# Designing an antibody Fv against a Paenibacillus response regulator

The target is a response regulator from Paenibacillus: MIKAYLLDANERDIKHLAQLLGLIGGISVIGKSTHPFDVIKSVGLLQPDVLFLDVQLPGMQGLIVAEQVREQYPAVQIVVVTESKNYALWAFDQQMVDYVLKPFDQVRLKQAMQRLRARLSIKGS

The starting Fv, with heavy and light chains each numbered sequentially: VH: QVQLVQSGAEVKKPGASVKVSCKASGYTFLFYDINWMRQAPGQGLEWMGWISPVNGETTYADKFQGRVTFTLDTSISTAYMELSRLRSDDTAVYYCAREDLEEAAGTFAYWGQGTLVTVSS VL: DVVMTQSPLSLPVTLGQPASISCRSSQSLLSYGGYNPLHWYLQKPGQSPQLLIYLASNRFSGVPDRFSGSGSGTDFTLKISRVEAEDVGVYYCMQSFSDKDTFGQGTKLEIK

Predicted structure:
């Protein structure tokens, strides 16, 4: 069971992503937040396998949090879920698992989950 | 087994405050938000809001904003709901419930037994 | 807020007969992911609510197959194919589409 943490400033988008991940299955949401303040601490406490992140947080805080997670918890994978196209090159350079544009359907999210499972399988045994 | 056990019934006078506890067991407390609902005698369910154990984040229904406070003690896996400036129409059974975050995401699959709060004038 | 309206509010039923409960929302609950976050609960006399149906049509674990849910958008239905004595109680629909959950008023099912 893949353990996920969700970070998005929009509570409705968090609920939507959680519900859609539940429909797909094989993943459990173990934490969520609408702001970046305690995300690094929360990731350390909860030890998720993946962070789903909307990078459009105030003051470029989404990019900062993503880079801090990559630095401090390199085993934690990151899937970007956002409505902006502007950060795709940055996400590629940060070796994110996927870059998912809003709005998205189950097919698109299943593709991201396939890439995530492949990434986590390499890090497993 | 997931279990939510609430504190016992309370009788309060108008203007007082009440604090209801909800002790969780059988799962990792930090992983799931605790939601609070209430039900006045002979009435339907009302959602009051939620609190996140991992970071203390809260959302309150508009009707209760300014009078309700959710808190936690993560060391004993316990959530609290405090309602202030009680009125007679606050007489209700108060429930805590854990959200589901798997296949039934967005639902409340696990509920406490309820706490009757009576506000007598 | 999303307003949930149930019909009927009182539903007397003869044992063994079917029952149907309607729930209507003030706005569409159809998510762009192709699902409806509309759920059904039963509160039996003296008990806490229990989840029956999630996401409009999925039975929760342990729920008998005589319970079924259907609908999309603004109109949803809970059906019981043959009412049993243990089905007595108040049925609630609830939406979790918005950031603030709301319940319908409840439908009290009684045996005639």
């Amino acid at each position: 069971m893949i353990k996920a943490y969700l970070l998005d400033a929009n509570e409705r988008d968090i609920k939507h992503l959680a519900q859609l991940l539940g429909l797909i299955g094989g993943i459990s949401v173990i934490g969520k937040s609408t702001h970046p303040f305690d995300v690094i601490k929360s990731v350390g406490l909860l030890q998720p396998d993946v962070l789903f992140l909307d990078v459009q947080l105030p003051g470029m805080q989404g990019l900062i949090v993503a880079e801090q997670v990559r630095e401090q918890y390199p085993a934690v994978q990151i899937v970007v879920v956002t409505e902006s196209k502007n950060y795709a090159l940055w996400a590629f350079d940060q070796q994110m698992v996927d870059y998912v544009l809003k709005p998205f359907d189950q097919v698109r999210l299943k593709q991201a989950m396939q890439r995530l499972r492949a990434r986590l399988s390499i890090k497993g045994s | 087994q997931v279990q939510l056990v609430q504190s016992g019934a309370e009788v309060k006078k108008p203007g007082a405050s009440v604090k209801v506890s909800c002790k969780a067991s059988g799962y990792t407390f930090l992983f799931y938000d605790i939601n609070w609902m209430r039900q006045a005698p002979g009435q339907g369910l009302e959602w009051m809001g939620w609190i996140s154990p991992v970071n203390g984040e809260t959302t309150y229904a508009d009707k209760f904003q300014g009078r309700v406070t959710f808190t936690l003690d993560t060391s004993i896996s316990t959530a609290y709901m405090e309602l202030s400036r009680l009125r007679s129409d606050d007489t209700a059974v108060y429930y805590c419930a854990r959200e589901d975050l798997e296949e039934a995401a967005g639902t409340f699959a696990y509920w406490g037994q309820g706490t009757l709060v009576t506000v007598s004038s | 807020d999303v307003v949930m309206t149930q019909s009927p509010l009182s539903l007397p039923v003869t044992l063994g007969q079917p029952a149907s409960i309607s729930c209507r929302s003030s706005q569409s609950l159809l998510s762009y992911g192709g699902y409806n976050p509309l759920h059904w609960y039963l509160q039996k006399p003296g008990q806490s609510p229990q989840l029956l149906i999630y996401l409009a049509s999925n039975r929760f674990s342990g729920v008998p197959d005589r319970f079924s849910g259907s609908g999309s958008g603004t109109d949803f239905t809970l059906k019981i194919s043959r009412v049993e004595a243990e089905d007595v109680g108040v049925y609630y629909c609830m939406q979790s589409f918005s950031d603030k959950d709301t319940f319908g008023q409840g439908t009290k099912l009684e045996i005639k």

Every structure and binding verdict here is predicted by computation, not measured.

## Trial 1: heavy Asn55Trp + heavy Leu101Ile

Q: Heavy Asn55 in CDR-H2 grazes target Tyr5, Lys32, Ser33 and Asp38, while heavy Leu101 in CDR-H3 rests against target Val29. What happens when they become tryptophan and isoleucine?

A: The pair badly underperforms in silico, so the starting design remains the running best. No reliable complex emerges to inspect. The bulky indole may not fit, or the branched isoleucine may disturb its loop, but neither can be singled out.

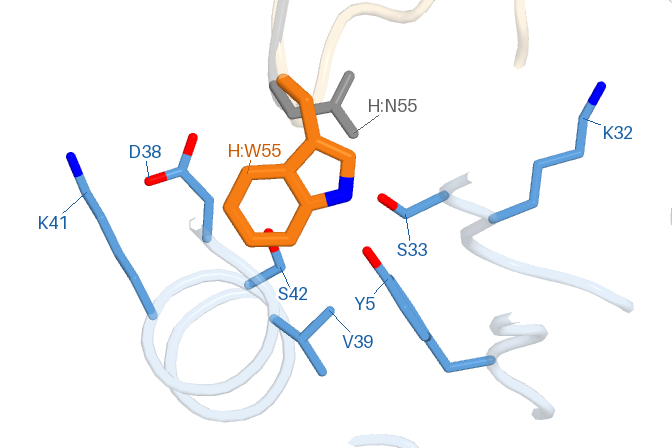
Heavy Asn55Trp, overlaid on the earlier pose near target Tyr5, Lys32, Ser33 and Asp38, with the old side chain gray, the new one orange and target residues blue. Only one of the repeated predictions is pictured each time, with dashes for its possible hydrogen bonds; only those that persist from model to model count as bonds in the text.

## Trial 2: heavy Asp33Tyr

Q: Heavy Asp33 in CDR-H1 forms a salt bridge with target Lys32. How does a neutral, aromatic tyrosine compare?

A: It is predicted to boost binding and joins the running best. Tyrosine lies against target Lys32 and hydrogen-bonds to its backbone. Elsewhere, heavy Leu101 reaches target Ile30, heavy Glu102 meets target Met1, and the light Ser96 backbone bonds to target Lys15. Lysine has a long hydrocarbon stem, and covering it may be worth more here than pairing with its charge.

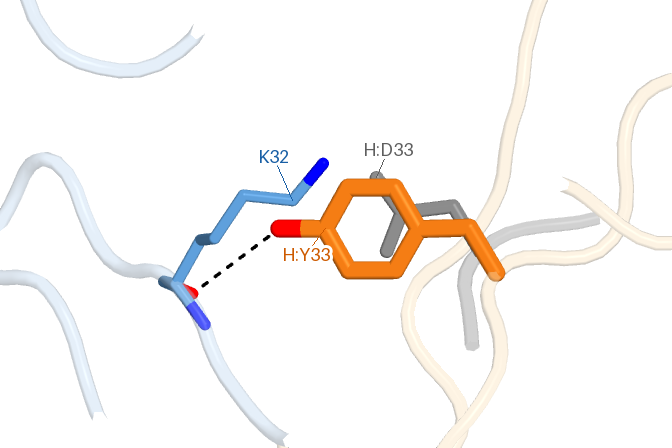
Heavy Asp33Tyr beside target Lys32.

## Trial 3: heavy Leu101Ser

Q: Heavy Leu101 now touches target Val29 and Ile30 and shares a backbone hydrogen bond with that valine. What does a small, polar serine do here?

A: Serine outperforms leucine in silico and is carried forward. It keeps both interactions with target Val29 and trades the Ile30 contact for a hydrogen bond to target Ser28, although heavy Tyr33 loses its bond to the target backbone. This target strand seems to suit a compact hydrogen-bonding partner.

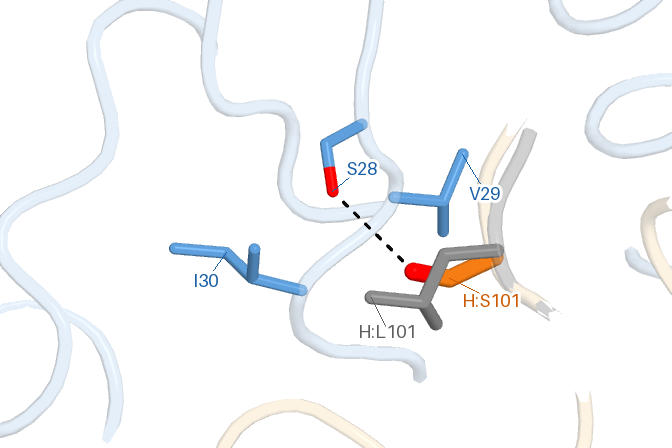
Heavy Leu101Ser with target Ser28, Val29 and Ile30.

## Trial 4: light Asp99Asn

Q: Light Asp99 in CDR-L3 sits against target Glu11, bringing negative charges together. What follows from swapping the binder's acid for its amide?

A: Predicted binding is essentially unchanged, and the running best keeps aspartate. Asparagine stays against target Glu11 and hydrogen-bonds to it and to the target Arg12 backbone. These attractive-looking contacts do not explain the tie.

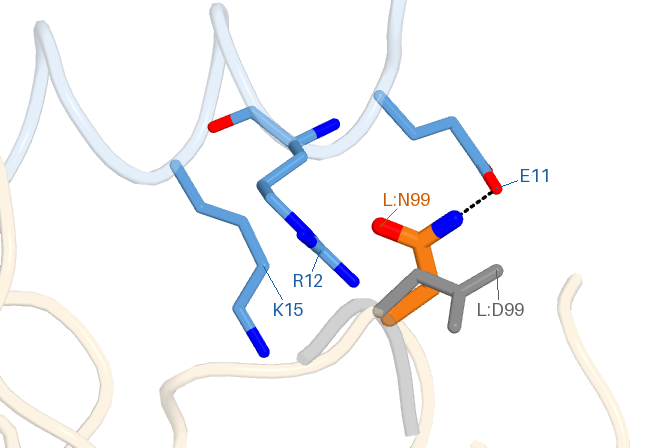
Light Asp99Asn near target Glu11, Arg12 and Lys15.

## Trial 5: light Ser98Arg

Q: Light Ser98 in CDR-L3 hydrogen-bonds to target Lys15 through its own backbone. Does it matter if the side chain becomes arginine?

A: The mutation is predicted to diminish binding and is set aside. The backbone bond survives, and heavy Tyr33 regains its bond to the target Lys32 backbone. However, the new positive charge lies close to target Arg12, making repulsion the likely cost.

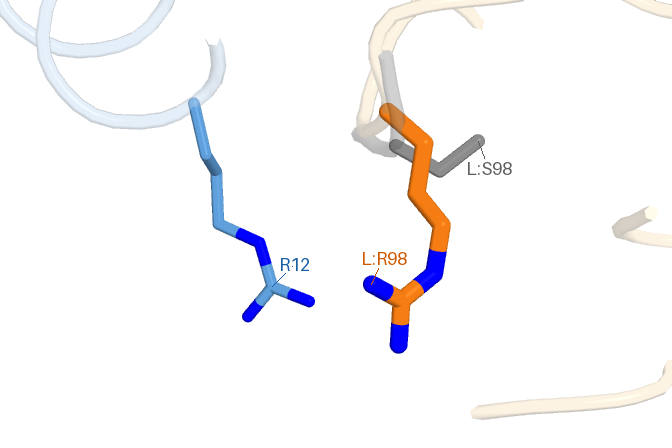
Light Ser98Arg beside target Arg12.

## Trial 6: light Asp101Arg

Q: Light Asp101, also in CDR-L3, makes a salt bridge with target Lys15. What does reversing its charge with arginine do?

A: This variant underperforms by a wide margin in silico, and the running best stands. Its placement on the target is too uncertain to give contacts. Most likely, an attraction has become a repulsion, with extra bulk to accommodate as well.

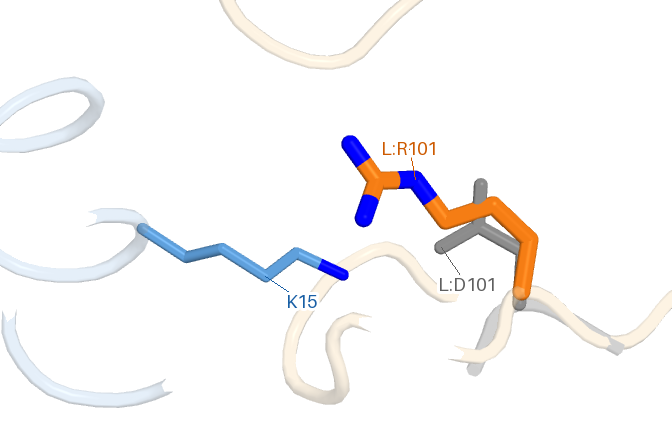
Light Asp101Arg, overlaid on the earlier pose beside target Lys15.

## Trial 7: heavy Ser52Asp + light Tyr35Phe

Q: Heavy Ser52 in CDR-H2 has no consistent target partner. Light Tyr35 in CDR-L1 lies against target His16, Gln19, Leu20 and Leu23, hydrogen-bonding to the histidine and glutamine. What if the serine becomes aspartate and the tyrosine becomes phenylalanine?

A: Together they outperform the running best in silico, and both are kept. Light Phe35 loses the hydrogen bonds but retains its neighbours, while heavy Asp52 just brushes target Lys32. Light Pro37 and Leu55 gain contact with target Gln19, and heavy Glu57 loses its bond to target Thr34.

A plain ring may settle better on this partly hydrophobic helix, or the new acid may attract the lysine. The trial cannot separate these possibilities.

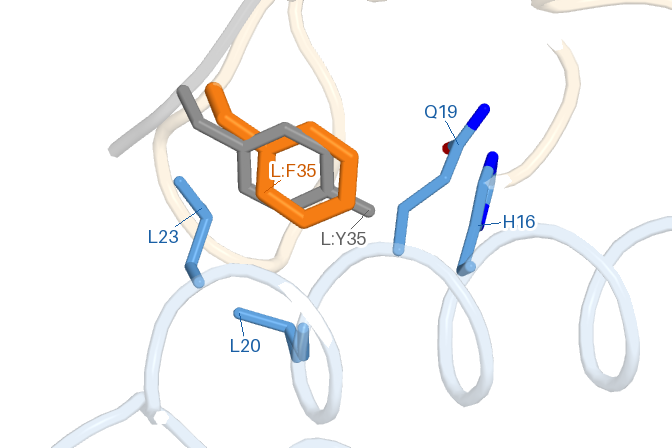
Light Tyr35Phe with target His16, Gln19, Leu20 and Leu23.

## Trial 8: light Tyr32Ser

Q: Light Tyr32 in CDR-L1 nestles against target His16, Pro103 and Phe104. How does serine fare in its place?

A: It is predicted to diminish binding sharply, so tyrosine stays. Serine makes only faint contact with target Pro103 and Phe104. It retains a hydroxyl, but apparently a broad ring is needed to span the target's helix and neighbouring loop.

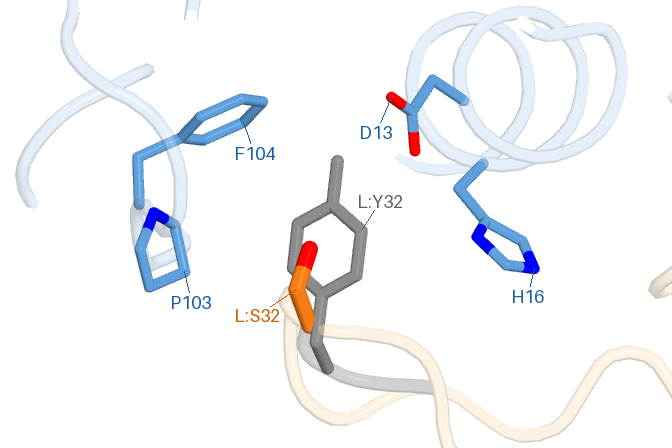
Light Tyr32Ser with target Asp13, His16, Pro103 and Phe104.

## Trial 9: heavy Phe31Tyr

Q: Heavy Phe31 in CDR-H1 leans on target Lys3, Ile30 and Leu46. What comes of adding a hydroxyl to its ring?

A: The designs are about level in silico, and phenylalanine is retained. Tyrosine keeps target Ile30 and Leu46 but lets go of Lys3, suggesting that the hydrophobic pair matters more.

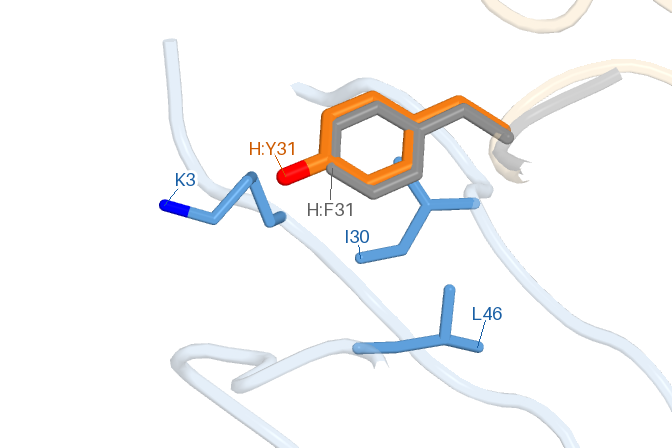
Heavy Phe31Tyr near target Lys3, Ile30 and Leu46.

## Trial 10: heavy Ser101Leu

Q: Heavy Ser101 hydrogen-bonds to target Ser28, touches target Val29, and bonds to that valine's backbone through both its own backbone and its hydroxyl. What happens if leucine returns in the present design?

A: Leucine greatly underperforms in silico, and serine remains. Contact with target Val29 persists, but this position's hydrogen bonds vanish, while heavy Tyr33 recovers its bond to the target Lys32 backbone. As in trial 3, close polar pairing with the strand appears more valuable than hydrophobic bulk.

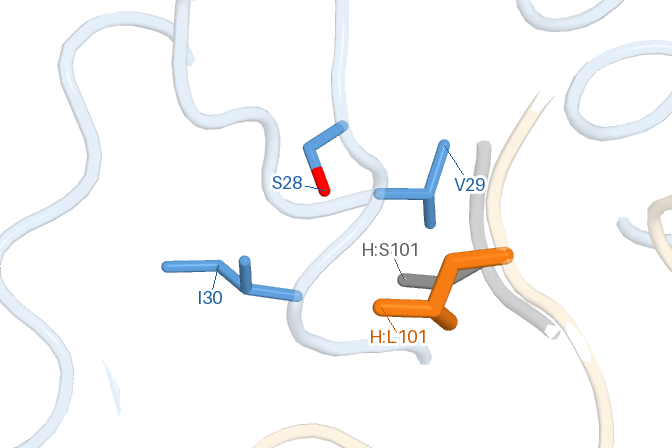
Heavy Ser101Leu with target Ser28, Val29 and Ile30.

## Trial 11: light Ser96Arg

Q: Light Ser96 in CDR-L3 hydrogen-bonds to target Gln19 and, through its backbone, to target Lys15. What does arginine bring to this spot?

A: It is predicted to diminish binding severely and is dropped. Modelling yields no dependable arrangement of the complex. A long cation may crowd the target helix and repel its Lys15.

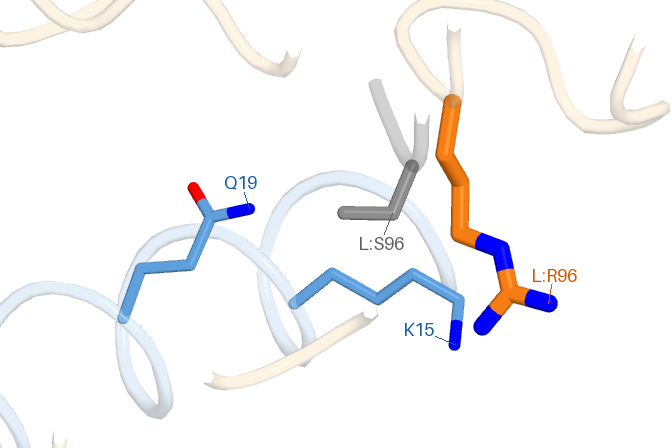
Light Ser96Arg, overlaid on the earlier pose near target Lys15 and Gln19.

## Trial 12: light Ser98Gln

Q: Light Ser98 still offers its backbone to target Lys15. How does glutamine, long but uncharged, behave here?

A: Predicted binding holds steady, and the running best keeps serine. The backbone bond persists, and light Ser96 adds one from its backbone to target Gln19. This tolerance suggests that arginine's problem at light position 98 is more charge than length.

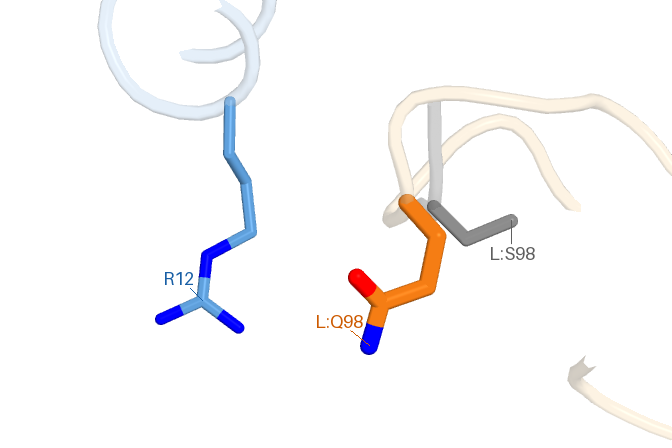
Light Ser98Gln beside target Arg12.

## Trial 13: heavy Phe31Pro + heavy Tyr33Ala

Q: In CDR-H1, heavy Phe31 contacts target Lys3, Ile30 and Leu46, and heavy Tyr33 lies along target Lys32. What results from putting proline and alanine in their places?

A: In silico the variant underperforms heavily, so neither mutation is kept. Proline still meets target Ile30 and Leu46, but alanine has no lasting contact. CDR-H3 loosens too: heavy Ser101 loses packing against target Val29, heavy Glu102 its bond to target Ser28, and heavy Ala105 its contact with target Gln19. Losing either ring, or constraining the backbone with proline, could shift the wider interface.

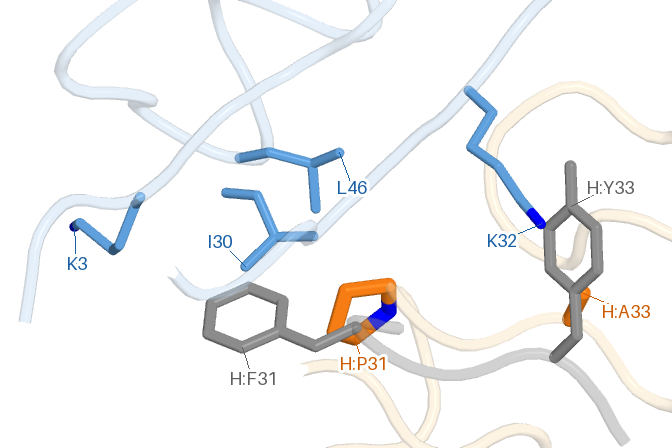
Heavy Phe31Pro + heavy Tyr33Ala with target Lys3, Ile30, Lys32 and Leu46.

## Trial 14: heavy Glu99Gln

Q: Heavy Glu99 in CDR-H3 forms a salt bridge with target Lys32. Is glutamine, similar in shape but neutral, any different?

A: Glutamine is predicted to diminish binding greatly, and glutamate stays. The salt bridge gives way to a glancing contact. With size nearly constant, charge is the likely reason, even though the bridge from heavy Asp33 to the same lysine is replaceable in trial 2.

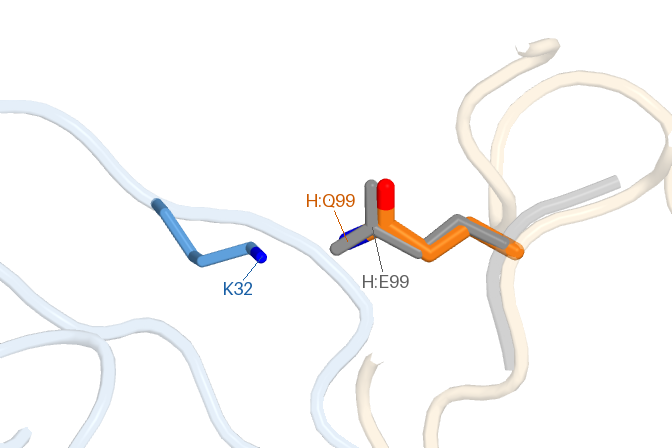
Heavy Glu99Gln beside target Lys32.

## Trial 15: heavy Phe31Gln + light Phe97Leu

Q: Heavy Phe31 covers target Lys3, Ile30 and Leu46, while light Phe97 in CDR-L3 rests on target Arg12. How do glutamine and leucine, respectively, compare?

A: They markedly underperform the running best in silico and are both discarded. Glutamine retains only target Ile30, and leucine scarcely reaches target Arg12. Heavy Ala105 and light Pro37 also lose contact with target Gln19. Reduced packing is a plausible cause, though each mutation's share is unknown.

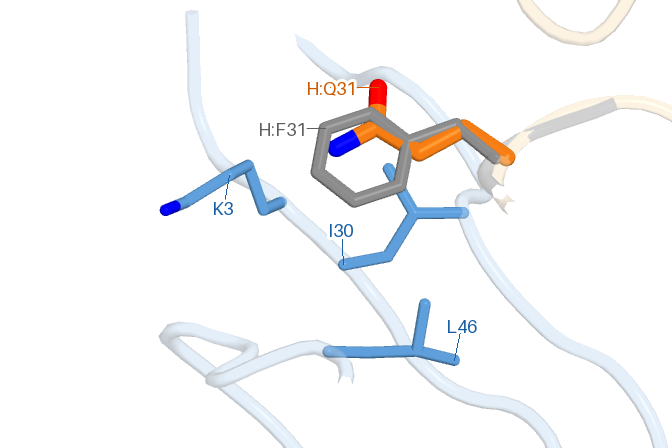
Heavy Phe31Gln near target Lys3, Ile30 and Leu46.

## Trial 16: heavy Tyr32Phe

Q: Heavy Tyr32 in CDR-H1 skims target Ser28. What is the effect of removing its hydroxyl?

A: Little changes in predicted binding, so tyrosine stays. Phenylalanine makes no regular target contact. Heavy Glu102 loses its hydrogen bond to target Ser28, while the light Ser96 backbone gains one to target Gln19. The hydroxyl seems to contribute little overall.

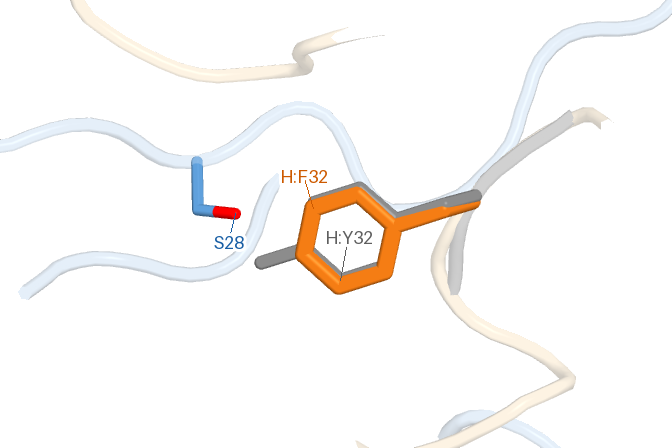
Heavy Tyr32Phe near target Ser28.

## Trial 17: heavy Glu57Leu

Q: Heavy Glu57 in CDR-H2 now hydrogen-bonds to target His35. What happens with nonpolar leucine instead?

A: The variant roughly matches the running best in silico and is not adopted. Leucine only grazes target His35, while heavy Tyr33 regains its bond to the target Lys32 backbone. The lost bond may be worth little, or the regained one may offset it.

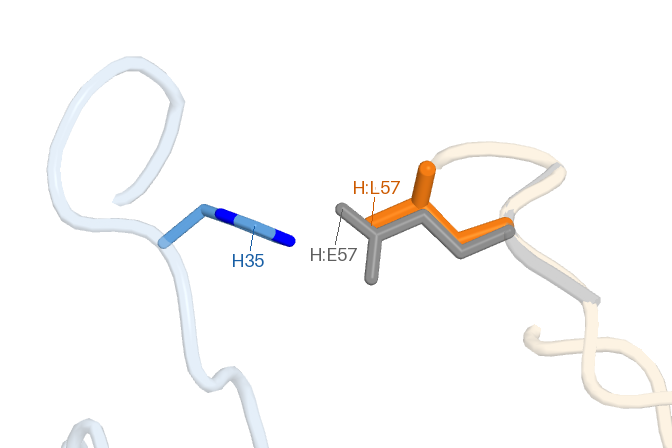
Heavy Glu57Leu beside target His35.

## The overall best design

The best design carries heavy Asp33Tyr + heavy Ser52Asp + heavy Leu101Ser + light Tyr35Phe. It far outperforms the starting Fv in silico, with a confidently modelled interface.

Its sequence is: VH: QVQLVQSGAEVKKPGASVKVSCKASGYTFLFYYINWMRQAPGQGLEWMGWIDPVNGETTYADKFQGRVTFTLDTSISTAYMELSRLRSDDTAVYYCAREDSEEAAGTFAYWGQGTLVTVSS VL: DVVMTQSPLSLPVTLGQPASISCRSSQSLLSYGGFNPLHWYLQKPGQSPQLLIYLASNRFSGVPDRFSGSGSGTDFTLKISRVEAEDVGVYYCMQSFSDKDTFGQGTKLEIK

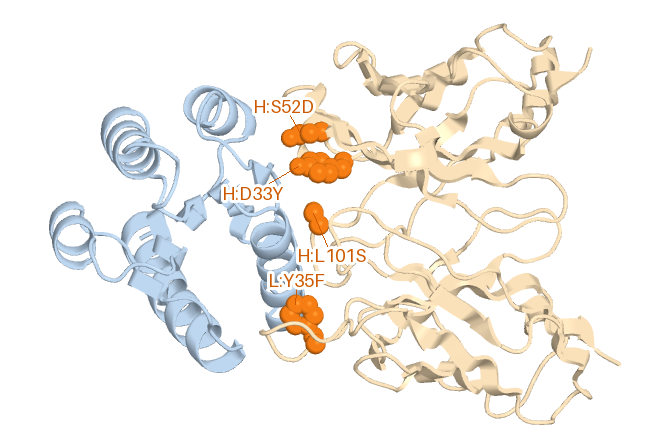
The whole final complex, with the target pale blue, the binder pale orange and side chains that differ from the start as orange spheres.

## What this target wants from a binder

Along the target's strands, the predictions favor an acid at heavy 99 and a tyrosine at heavy 33, both engaging target Lys32. They favor a small hydrogen-bonding serine at heavy 101, beside target Ser28 and Val29. Phenylalanine or tyrosine suits heavy 31 over target Ile30 and Leu46, although nonaromatic replacements appear only in paired mutations.

Around the target helix bearing Lys15 and His16, they favor an aromatic ring at light 32, a small serine at light 96 and an acid at light 101. Phenylalanine at light 35 and aspartate at heavy 52 are supported only as a pair.

The predictions argue against arginine at light 96, 98 or 101, near target Arg12 and Lys15, and against shrinking light 32, neutralizing heavy 99 or restoring leucine at heavy 101. They leave room for light Gln98, light Asn99, heavy Phe32 or heavy Leu57, each tolerated alone without a clear gain.